# Designing a minibinder against a DUF2764 family protein

The surface in question is mostly helical, with a few loops at its edge. At its middle lies a nonpolar patch built from the target's F155, L158 and C159. Around it stand several lysines, including K148, K152 and K154, while D100, D147 and E160 add negative charge nearby.

The target is a DUF2764 family protein from an unclassified Candidatus Margulisiibacteriota. The binder is a 68-residue helical minibinder. Nothing here has been tested at the bench: structures and binding effects alike are model predictions.

Target sequence: MGSYYYLAASLPHLKFAANPPITVAVFLEECKKWLSEKDLDEVTLVNNKNFKAYKGNNNFLKEWIAFEHSLKASLAQARKPGHNQQDLDRNSKKILEQSDPLLMEISYEQVKWDFLEDKEFMYHFDINFLMIYCIKTGILERLANFDKNKGKEKFYQLCEVTYEQSNR

Starting binder, the first template: MTLKERLRELVEEAERLAGDPEYTDLFAQGMGYAWALVAEDASDEELREAIRKLRRFLASGKAKRYRR

Folding the sequences together gives this model.
């Protein structure tokens, strides 16, 4: 039985492209109740967008960082003028063959999800399971927020903090 | 560079600067709107307005307030 069996067993099931049953913020608050400070720090890192070099020892997190970095680098290279499309890896081809920008972003998240599903098979209610859960929850949150009507007012509100001082 | 490419770069920079996997609802939904403009059909007016506002947001340094 894994180190965090009680927490992991209490978590709602995650389904790709479904509304998230829990937010990353709520998930991390639950983690604070059960995880050691060290393990909480590691789980918190998994969705860090400006993550540079990971210096810790967790093999899953190392593999995840390398996978996401490689996927983003491959996509960025493929978008450059003159790139040879025949050199694309399987995952990049799958994403870039979508004709619709929305389908491309969903396919990008699906590729990440499939990688996580393959890795999850190896873990049983431990820190690695919780890291995967956190990443999957973030994926669902991102996809749920692809909505011009839902987010427009929030975007304007977010960007207006200095508006009064800037408009003087 | 296209307006969508400009907007995408700004959203990615905002998310990079925030660096916090624990978004507030305001930040998360706001960035979701910008991603929807990148990912869906959006008018040039919508894109230009989003670009102007997001540049101001980045220049203000506010993105760092959503860090842990």
């Amino acid at each position: 039985m894994g180190s965090y069996y009680y927490l992991a067993a209490s978590l709602p099931h995650l389904k790709f492209a479904a509304n998230p049953p829990i937010t990353v913020a709520v998930f991390l608050e639950e983690c604070k109740k059960w995880l050691s400070e060290k393990d909480l720090d590691e789980v918190t890192l998994v969705n860090n967008k400006n993550f540079k070099a990971y210096k810790g020892n967790n093999n899953f997190l190392k593999e995840w960082i390398a996978f996401e970095h490689s996927l983003k680098a491959s996509l960025a290279q493929a978008r450059k003028p003159g790139h040879n499309q025949q050199d694309l890896d399987r995952n990049s081809k799958k994403i870039l063959e979508q004709s619709d920008p929305l389908l491309m972003e969903i396919s990008y998240e699906q590729v990440k999800w499939d990688f996580l599903e393959d890795k999850e098979f190896m873990y049983h209610f431990d820190i690695n399971f919780l890291m995967i859960y956190c990443i999957k929850t973030g994926i669902l949150e991102r996809l749920a927020n692809f909505d011009k009507n839902k987010g427009k007012e929030k975007f304007y509100q977010l960007c207006e903090v200095t508006y009064e001082q800037s408009n003087r | 560079m296209t307006l969508k490419e400009r907007l995408r770069e700004l959203v990615e920079e905002a998310e990079r600067l925030a660096g916090d996997p624990e978004y507030t609802d305001l930040f998360a939904q706001g960035m979701g709107y910008a991603w929807a403009l990148v990912a869906e059909d959006a008018s040039d007016e919508e894109l230009r307005e989003a670009i102007r506002k997001l540049r101001r947001f980045l220049a203000s340094g506010k993105a760092k307030r959503y860090r842990r």

In the template, helix 2 and helix 3 do most of the work. Y33, M31, A50 and L54 meet target F155, F57 reaches L158 and C159, and E46 forms a salt bridge with K148. Each mutant below is compared with the template of the moment.

## 1. E22D and L37Y

Problem: Binder L37, on helix 2, rests against target K148. E22, in the loop before that helix, has no steady contact with the target. Which better describes the E22D, L37Y mutant: a stronger binder than the template, or a weaker one?

Solution: A weaker one, by prediction, so the template stays. The model gives no reliable placement for either new side chain. Tyrosine adds bulk and a polar hydroxyl where leucine sat, which may suit this spot less well.

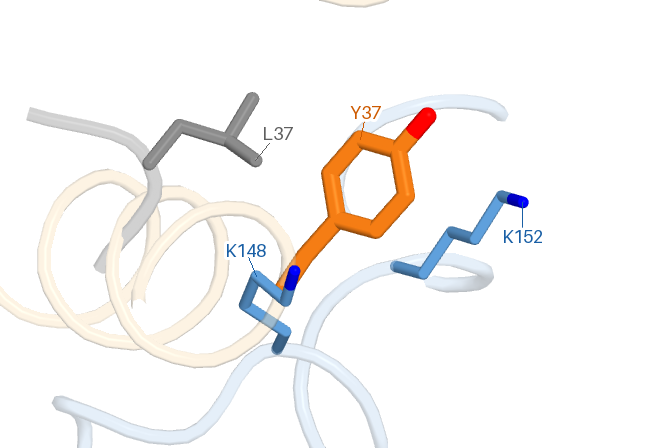
Close-up of L37Y near target K148 and K152, with the variant laid onto the earlier design's pose; the old side chain is gray, the new one orange and the target's residues blue. Throughout, dashed lines are the polar contacts of just the one model drawn; the discussion ignores those that don't recur across predictions.

## 2. E22A, A42I and F57H

Problem: F57, on helix 3, packs against target L158 and C159. A42, in the loop after helix 2, only grazes K148, and E22 has no steady contact. Do these edits do anything to predicted binding at all?

Solution: Yes, they are predicted to weaken it, and the template is kept. No trustworthy contacts emerge for the mutant. Histidine is more polar than phenylalanine, a plausible handicap beside L158.

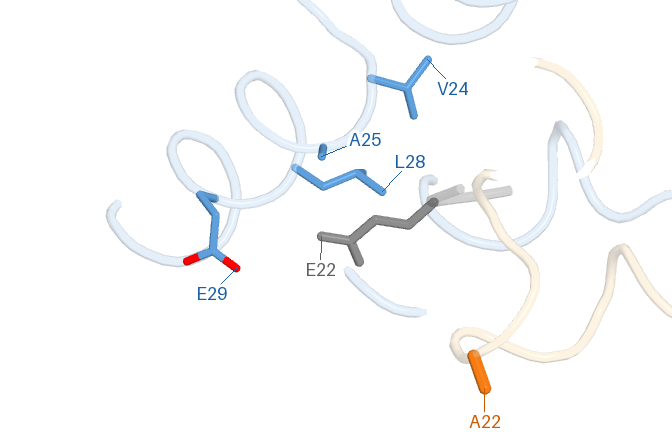
Close-up of E22A with target V24, A25, L28 and E29, the variant laid onto the earlier design's pose.

## 3. P21R, L37F and K62E

Problem: K62, on helix 4, uses its side chain to hydrogen-bond to the backbone of target L158. L37 packs on K148, and the loop residue P21 touches nothing steadily. How would you characterise the impact of the three edits on the bound state?

Solution: The bound state is predicted to be destabilised, and the template stands. The new contacts can't be read with confidence. K62E reverses a charge close to the target's E160, which probably doesn't help.

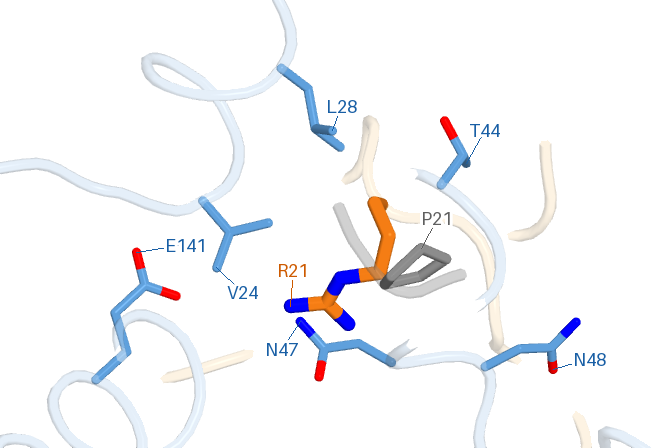
Close-up of P21R with target V24, L28, T44, N47, N48 and E141, the variant laid onto the earlier design's pose.

## 4. G30L and A50F

Problem: A50, on helix 3, packs on target F155. G30, on helix 2, makes only slight contact with G151, K154 and F155. Are G30L and A50F tolerated without loss of affinity?

Solution: No, affinity is predicted to drop, so neither edit is carried forward. The model doesn't settle on a dependable interface. Both edits put large side chains where small ones fit, and crowding is the likely trouble.

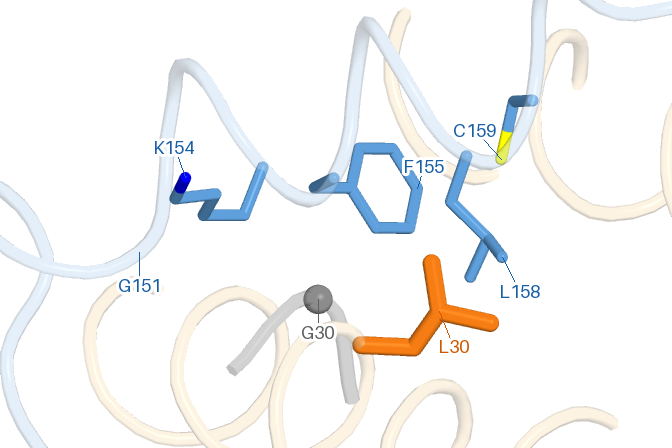
Close-up of G30L with target G151, K154, F155, L158 and C159, the variant laid onto the earlier design's pose.

## 5. P21I, Y33L and R56F

Problem: Y33, on helix 2, packs on target K148, G151, K152 and F155. R56, on helix 3, skims Y163, and P21 has no steady contact. Is this mutant a stronger predicted binder than the template, or a weaker one?

Solution: A weaker one, in the model's estimate; the template is unchanged. The mutant's contacts remain unresolved. Y33L gives up an aromatic ring and a hydroxyl among lysines and F155, a likely cost.

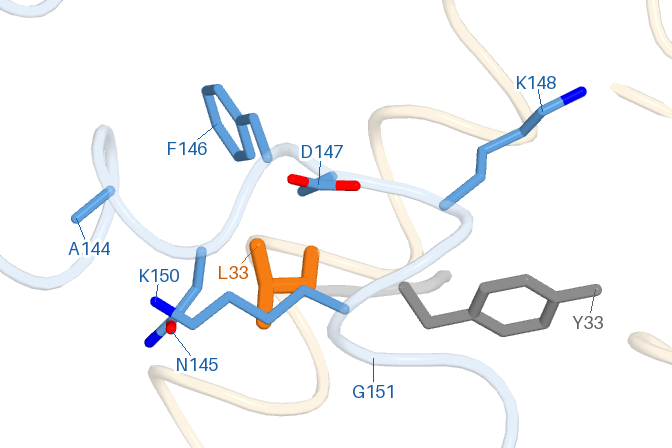
Close-up of Y33L with target residues from A144 to K148, plus K150 and G151, the variant laid onto the earlier design's pose.

## 6. P21A, L54K and R56Y

Problem: L54, on helix 3, packs on target F155. R56 lies lightly against Y163, and P21 makes no lasting contact. Does this trio change predicted binding?

Solution: Yes, it is predicted to weaken it by a large margin, and the template survives. No contact in the mutant can be trusted. L54K swaps a nonpolar side chain for a charged one facing F155, a likely contributor.

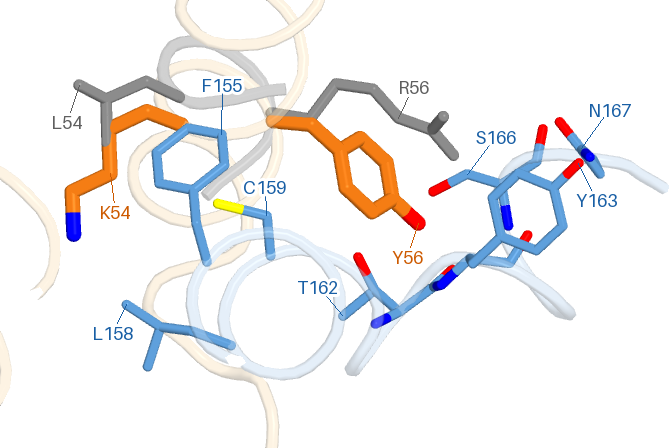
Close-up of R56Y and L54K with target F155, L158, C159, T162, Y163, S166 and N167, the variant laid onto the earlier design's pose.

## 7. W35L, L37Y and A39Y

Problem: All three positions lie on helix 2. W35 packs on target F146, L37 on K148 and A39 on L102. What do the edits do to the bound state?

Solution: It is predicted to be destabilised, so the template holds. The modelled interface is too uncertain to interpret. W35L removes an aromatic partner for F146, one possible reason among three simultaneous changes.

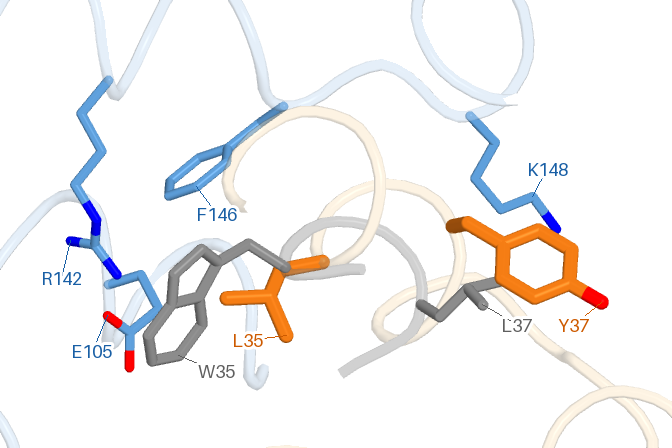
Close-up of W35L and L37Y with target E105, R142, F146 and K148, the variant laid onto the earlier design's pose.

## 8. P21K, G32Q and K62V

Problem: K62 hydrogen-bonds through its side chain to the backbone of target L158. G32, on helix 2, brushes N145, F146 and D147, while P21 is without steady contact. Can the template take these edits with no loss of affinity?

Solution: No, a loss is predicted, and the template remains. The model can't place the new side chains securely. Valine cannot hydrogen-bond through its side chain, so K62V probably gives up that link.

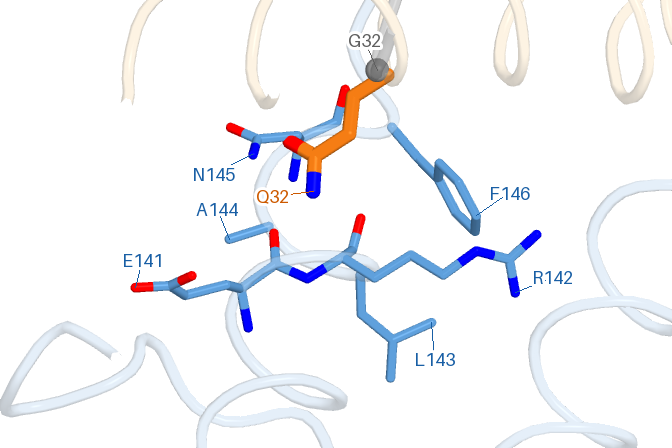
Close-up of G32Q with target residues E141 to F146, the variant laid onto the earlier design's pose.

## 9. Q29W, Y33V and E40Y

Problem: Q29 packs on target K154, and Y33 on K148, G151, K152 and F155. E40, in the loop after helix 2, lightly touches F146 and K148. Stronger binder or weaker?

Solution: Weaker, the model predicts, so the template carries on. Again, the contacts are left undefined. E40Y removes a negative charge near K148, and Y33V removes a ring; either could matter.

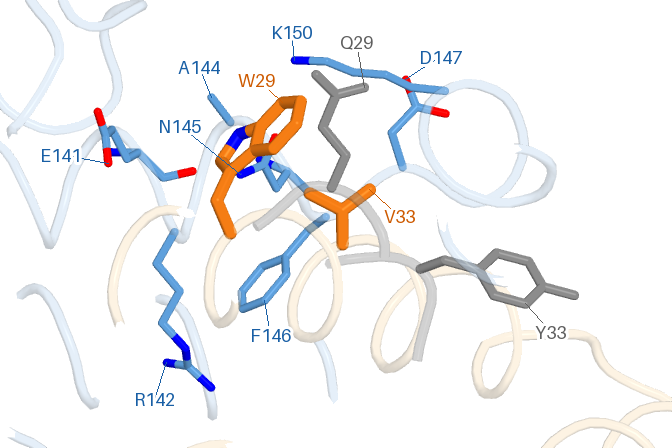
Close-up of Y33V and Q29W with target E141, R142, K150 and residues A144 to D147, the variant laid onto the earlier design's pose.

## 10. Y33Q and A36L

Problem: Y33 covers target K148, G151, K152 and F155. One helical turn away, A36 packs on D147 and K148. Do Y33Q and A36L affect predicted binding?

Solution: Yes, they are predicted to weaken it, and the template is retained. The mutant's pose is not dependable. Glutamine keeps some polarity but lacks tyrosine's ring, which may be what Y33 needs here.

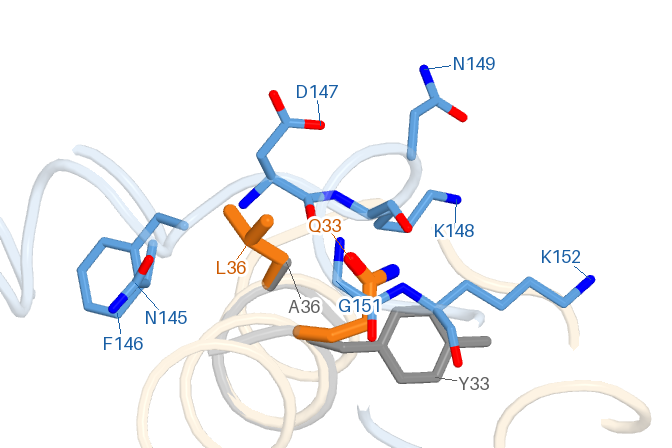
Close-up of Y33Q and A36L with target residues N145 to N149, plus G151 and K152, the variant laid onto the earlier design's pose.

## 11. L17H, E40W and D41S

Problem: D41, in the loop after helix 2, hydrogen-bonds to target K148 through its backbone. E40 makes light contact with F146 and K148, and L17, on helix 1, has no steady contact. How does the bound state respond?

Solution: It is predicted to be destabilised; the template does not change. No firm contacts are available. Two acidic side chains disappear near K148, a plausible electrostatic cost.

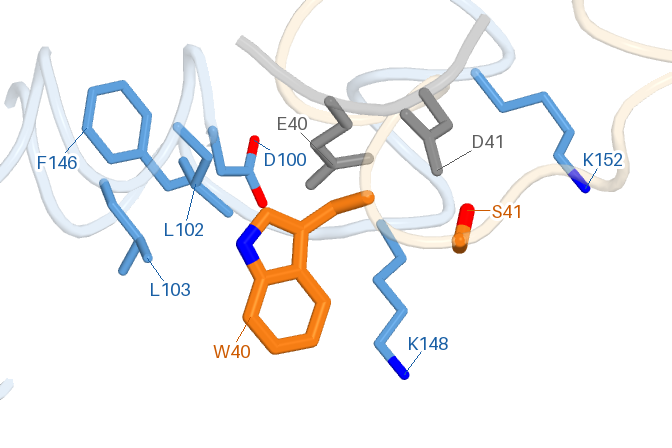
Close-up of E40W and D41S with target D100, L102, L103, F146, K148 and K152.

## 12. L17V, F27M and Q29D

Problem: On helix 2, F27 packs on target L158 and Q29 on K154. L17 has no steady contact. Is the trio tolerated without loss of affinity?

Solution: No, the prediction is a weaker binder, and the template stays in place. The contacts can't be assigned. Q29D offers K154 a negative charge, yet the mutant still loses, so charge alone doesn't explain the result.

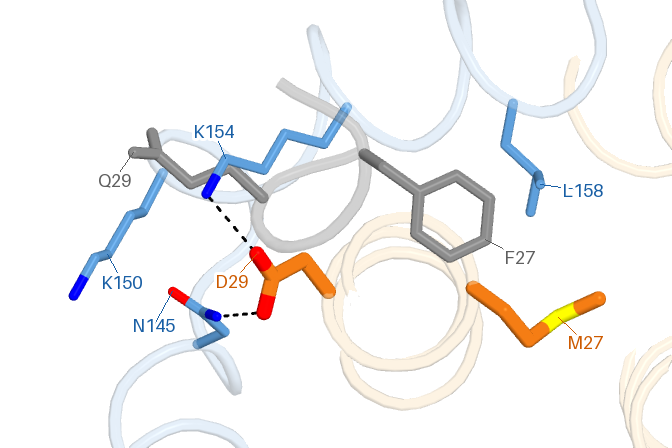
Close-up of Q29D and F27M with target N145, K150, K154 and L158.

## 13. F27Y and F57I

Problem: Two phenylalanines change together. F27 packs on target L158, and F57 on L158 and C159. Does the mutant bind more strongly or more weakly than the template?

Solution: More weakly, by prediction, so both phenylalanines remain. The model shows no settled interface. Isoleucine is nonpolar but not aromatic, so F57I may lose something a flat ring provides.

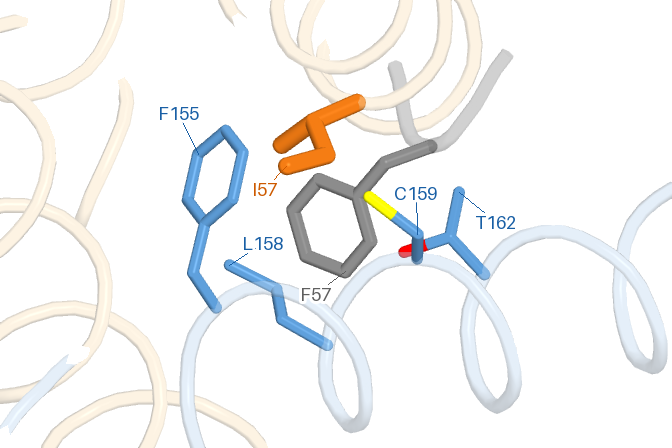
Close-up of F57I with target F155, L158, C159 and T162.

## 14. L26F, L54F and K62H

Problem: L26, on helix 2, packs on target K154, Q157 and L158. L54 packs on F155, and K62's side chain hydrogen-bonds to the backbone of L158. Is there any predicted effect on binding?

Solution: Yes, a weakening, and the template is kept. The mutant's contacts are unclear. Phenylalanine is nonpolar like leucine but larger, so size may count here as well as greasiness.

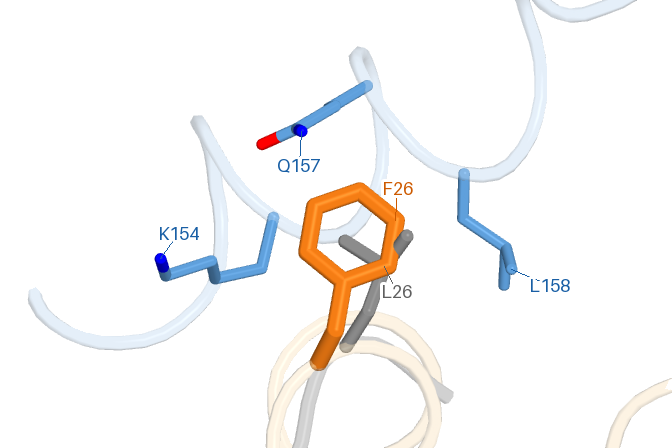
Close-up of L26F with target K154, Q157 and L158, the variant laid onto the earlier design's pose.

## 15. A28L, A39R and K62R

Problem: A28, on helix 2, has no steady target contact. A39 packs on target L102, and K62's side chain hydrogen-bonds to the backbone of L158. What happens to the bound state?

Solution: It is predicted to be strongly stabilised, and this mutant becomes the template. The binder shifts its pose. L28 now packs on P101, L102 and E105; R39 forms a salt bridge with D100 and packs on L103; R62 hydrogen-bonds to the backbones of L158 and E160. L26 loses Q157. Added nonpolar contact and paired charge probably both help, though their shares can't be separated.

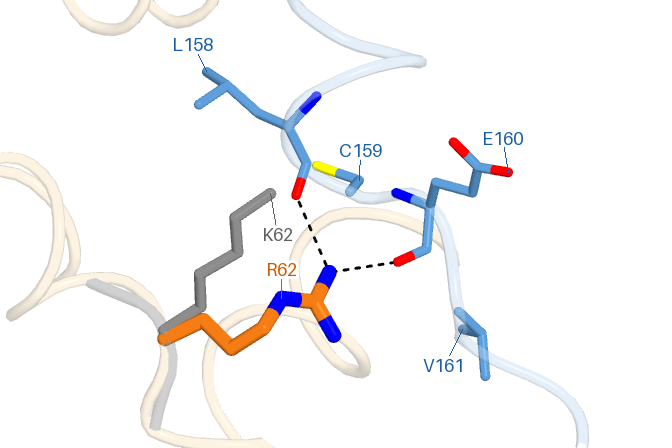
Close-up of K62R with target L158, C159, E160 and V161, the old binder laid onto the new pose.

## 16. L28A, G32F and K53L

Problem: In the new template, L28 packs on target P101, L102 and E105. K53, on helix 3, packs on F155 and C159, and G32 grazes L102. Is affinity kept when all three change?

Solution: No, a large loss is predicted, and the template is unchanged. A28 touches only F146. F32 gains L102, F146, D147 and K148, and L53 adds Y156, but Y23 loses P101 and R39 loses L103. The smaller alanine gives up nonpolar contact, a likely part of the cost.

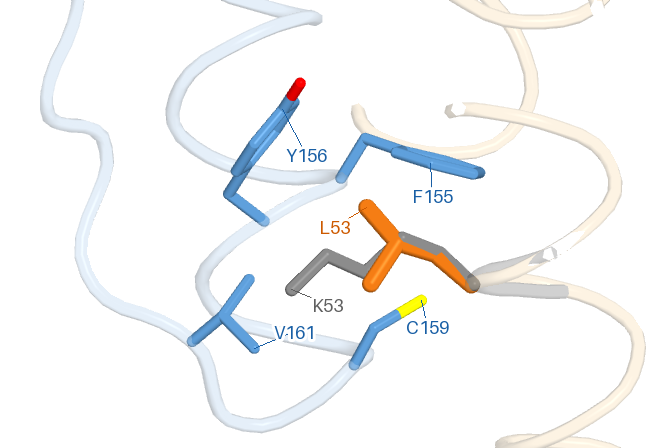
Close-up of K53L with target F155, Y156, C159 and V161, the old binder laid onto the new pose.

## 17. Q29I and A36I

Problem: Both residues are on helix 2. Q29 packs on target N145, F146 and K154, and A36 packs on K148. Is the double mutant a stronger binder than the template, or a weaker one?

Solution: A stronger one, the model predicts, and it becomes the template. I29 keeps the same three neighbours, while I36 adds L102 to K148. E46 gains a salt bridge with K148 as E40 loses its own, and A34 lets go of F155. Extra nonpolar surface against F146 and L102 is the likely benefit.

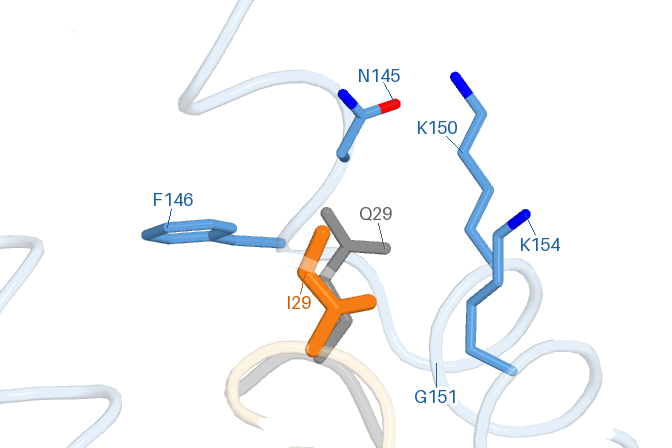
Close-up of Q29I with target N145, F146, K150, G151 and K154.

## 18. T24D, G32S and K53L

Problem: K53 packs on target F155, Y156 and C159. G32 barely reaches L102, and T24, in the loop before helix 2, has no steady contact. Do these edits alter predicted binding?

Solution: Yes, they are predicted to weaken it, so the template stands. L53 keeps all three of K53's neighbours, S32 packs on L102, and D24 still touches nothing steadily. I36, however, loses L102. That loss may contribute, but the contacts don't fully explain the result.

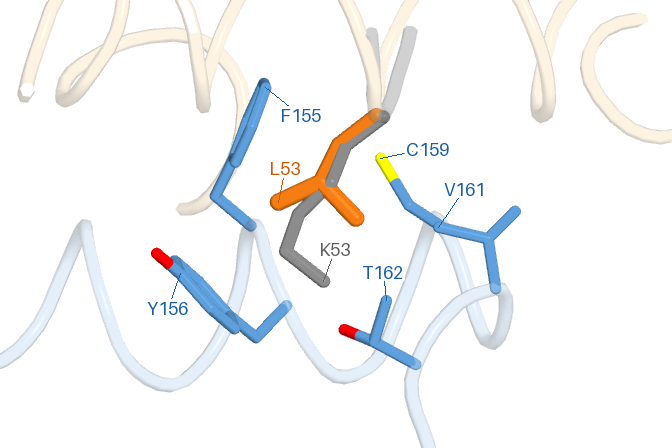
Close-up of K53L with target F155, Y156, C159, V161 and T162.

## 19. I29W, A34T and I36P

Problem: I29 packs on target N145, F146 and K154, and I36 on L102 and K148. A34 sits lightly against F155. All three are on helix 2. How is the bound state affected?

Solution: It is predicted to be severely destabilised, and the template is retained. No reliable contacts remain to compare. Proline tends to disrupt helices, so I36P is a likely contributor.

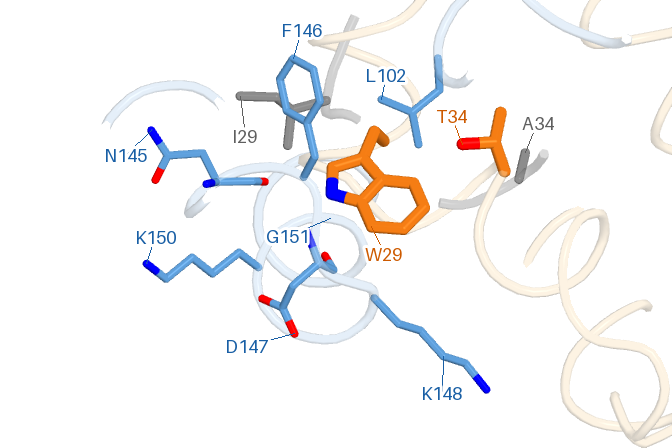
Close-up of I29W and A34T with target L102, residues N145 to K148, K150 and G151, the variant laid onto the earlier design's pose.

## The best design and what this target wants

The best predicted binder is the mutant from trial 17, which carries A28L, Q29I, A36I, A39R and K62R relative to the start. It is predicted to bind far better than the starting design.

Final binder: MTLKERLRELVEEAERLAGDPEYTDLFLIGMGYAWILVREDASDEELREAIRKLRRFLASGRAKRYRR

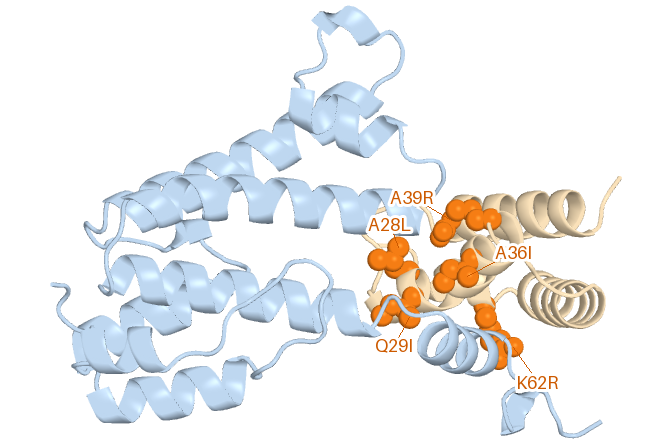
The whole final complex, with the target pale blue, the binder pale orange and the side chains that differ from the start shown as orange spheres.

The predictions favor a nonpolar stripe along helix 2, with leucine at 28 and isoleucine at 29 and 36, facing target P101, L102 and F146. At 29, tryptophan and aspartate appear only in losing mutants. At 36, leucine loses alongside Y33Q in the earlier pose, so that verdict is unsure; proline is best avoided.

Around F155, L158 and C159, they favor keeping Y33, A50, L54 and F57. Every mutant that changes one of these loses, though always with other edits present. K53 is also worth keeping: K53L loses twice in company, even with its contacts preserved.

Charge belongs at the edges. Arginine at 39 can pair with target D100, and arginine at 62 can hydrogen-bond to the target's backbone, whereas glutamate, valine and histidine at 62 all sit in losing mutants. E46 pairs with K148 and is never varied, so keeping it is a sensible default rather than a tested rule.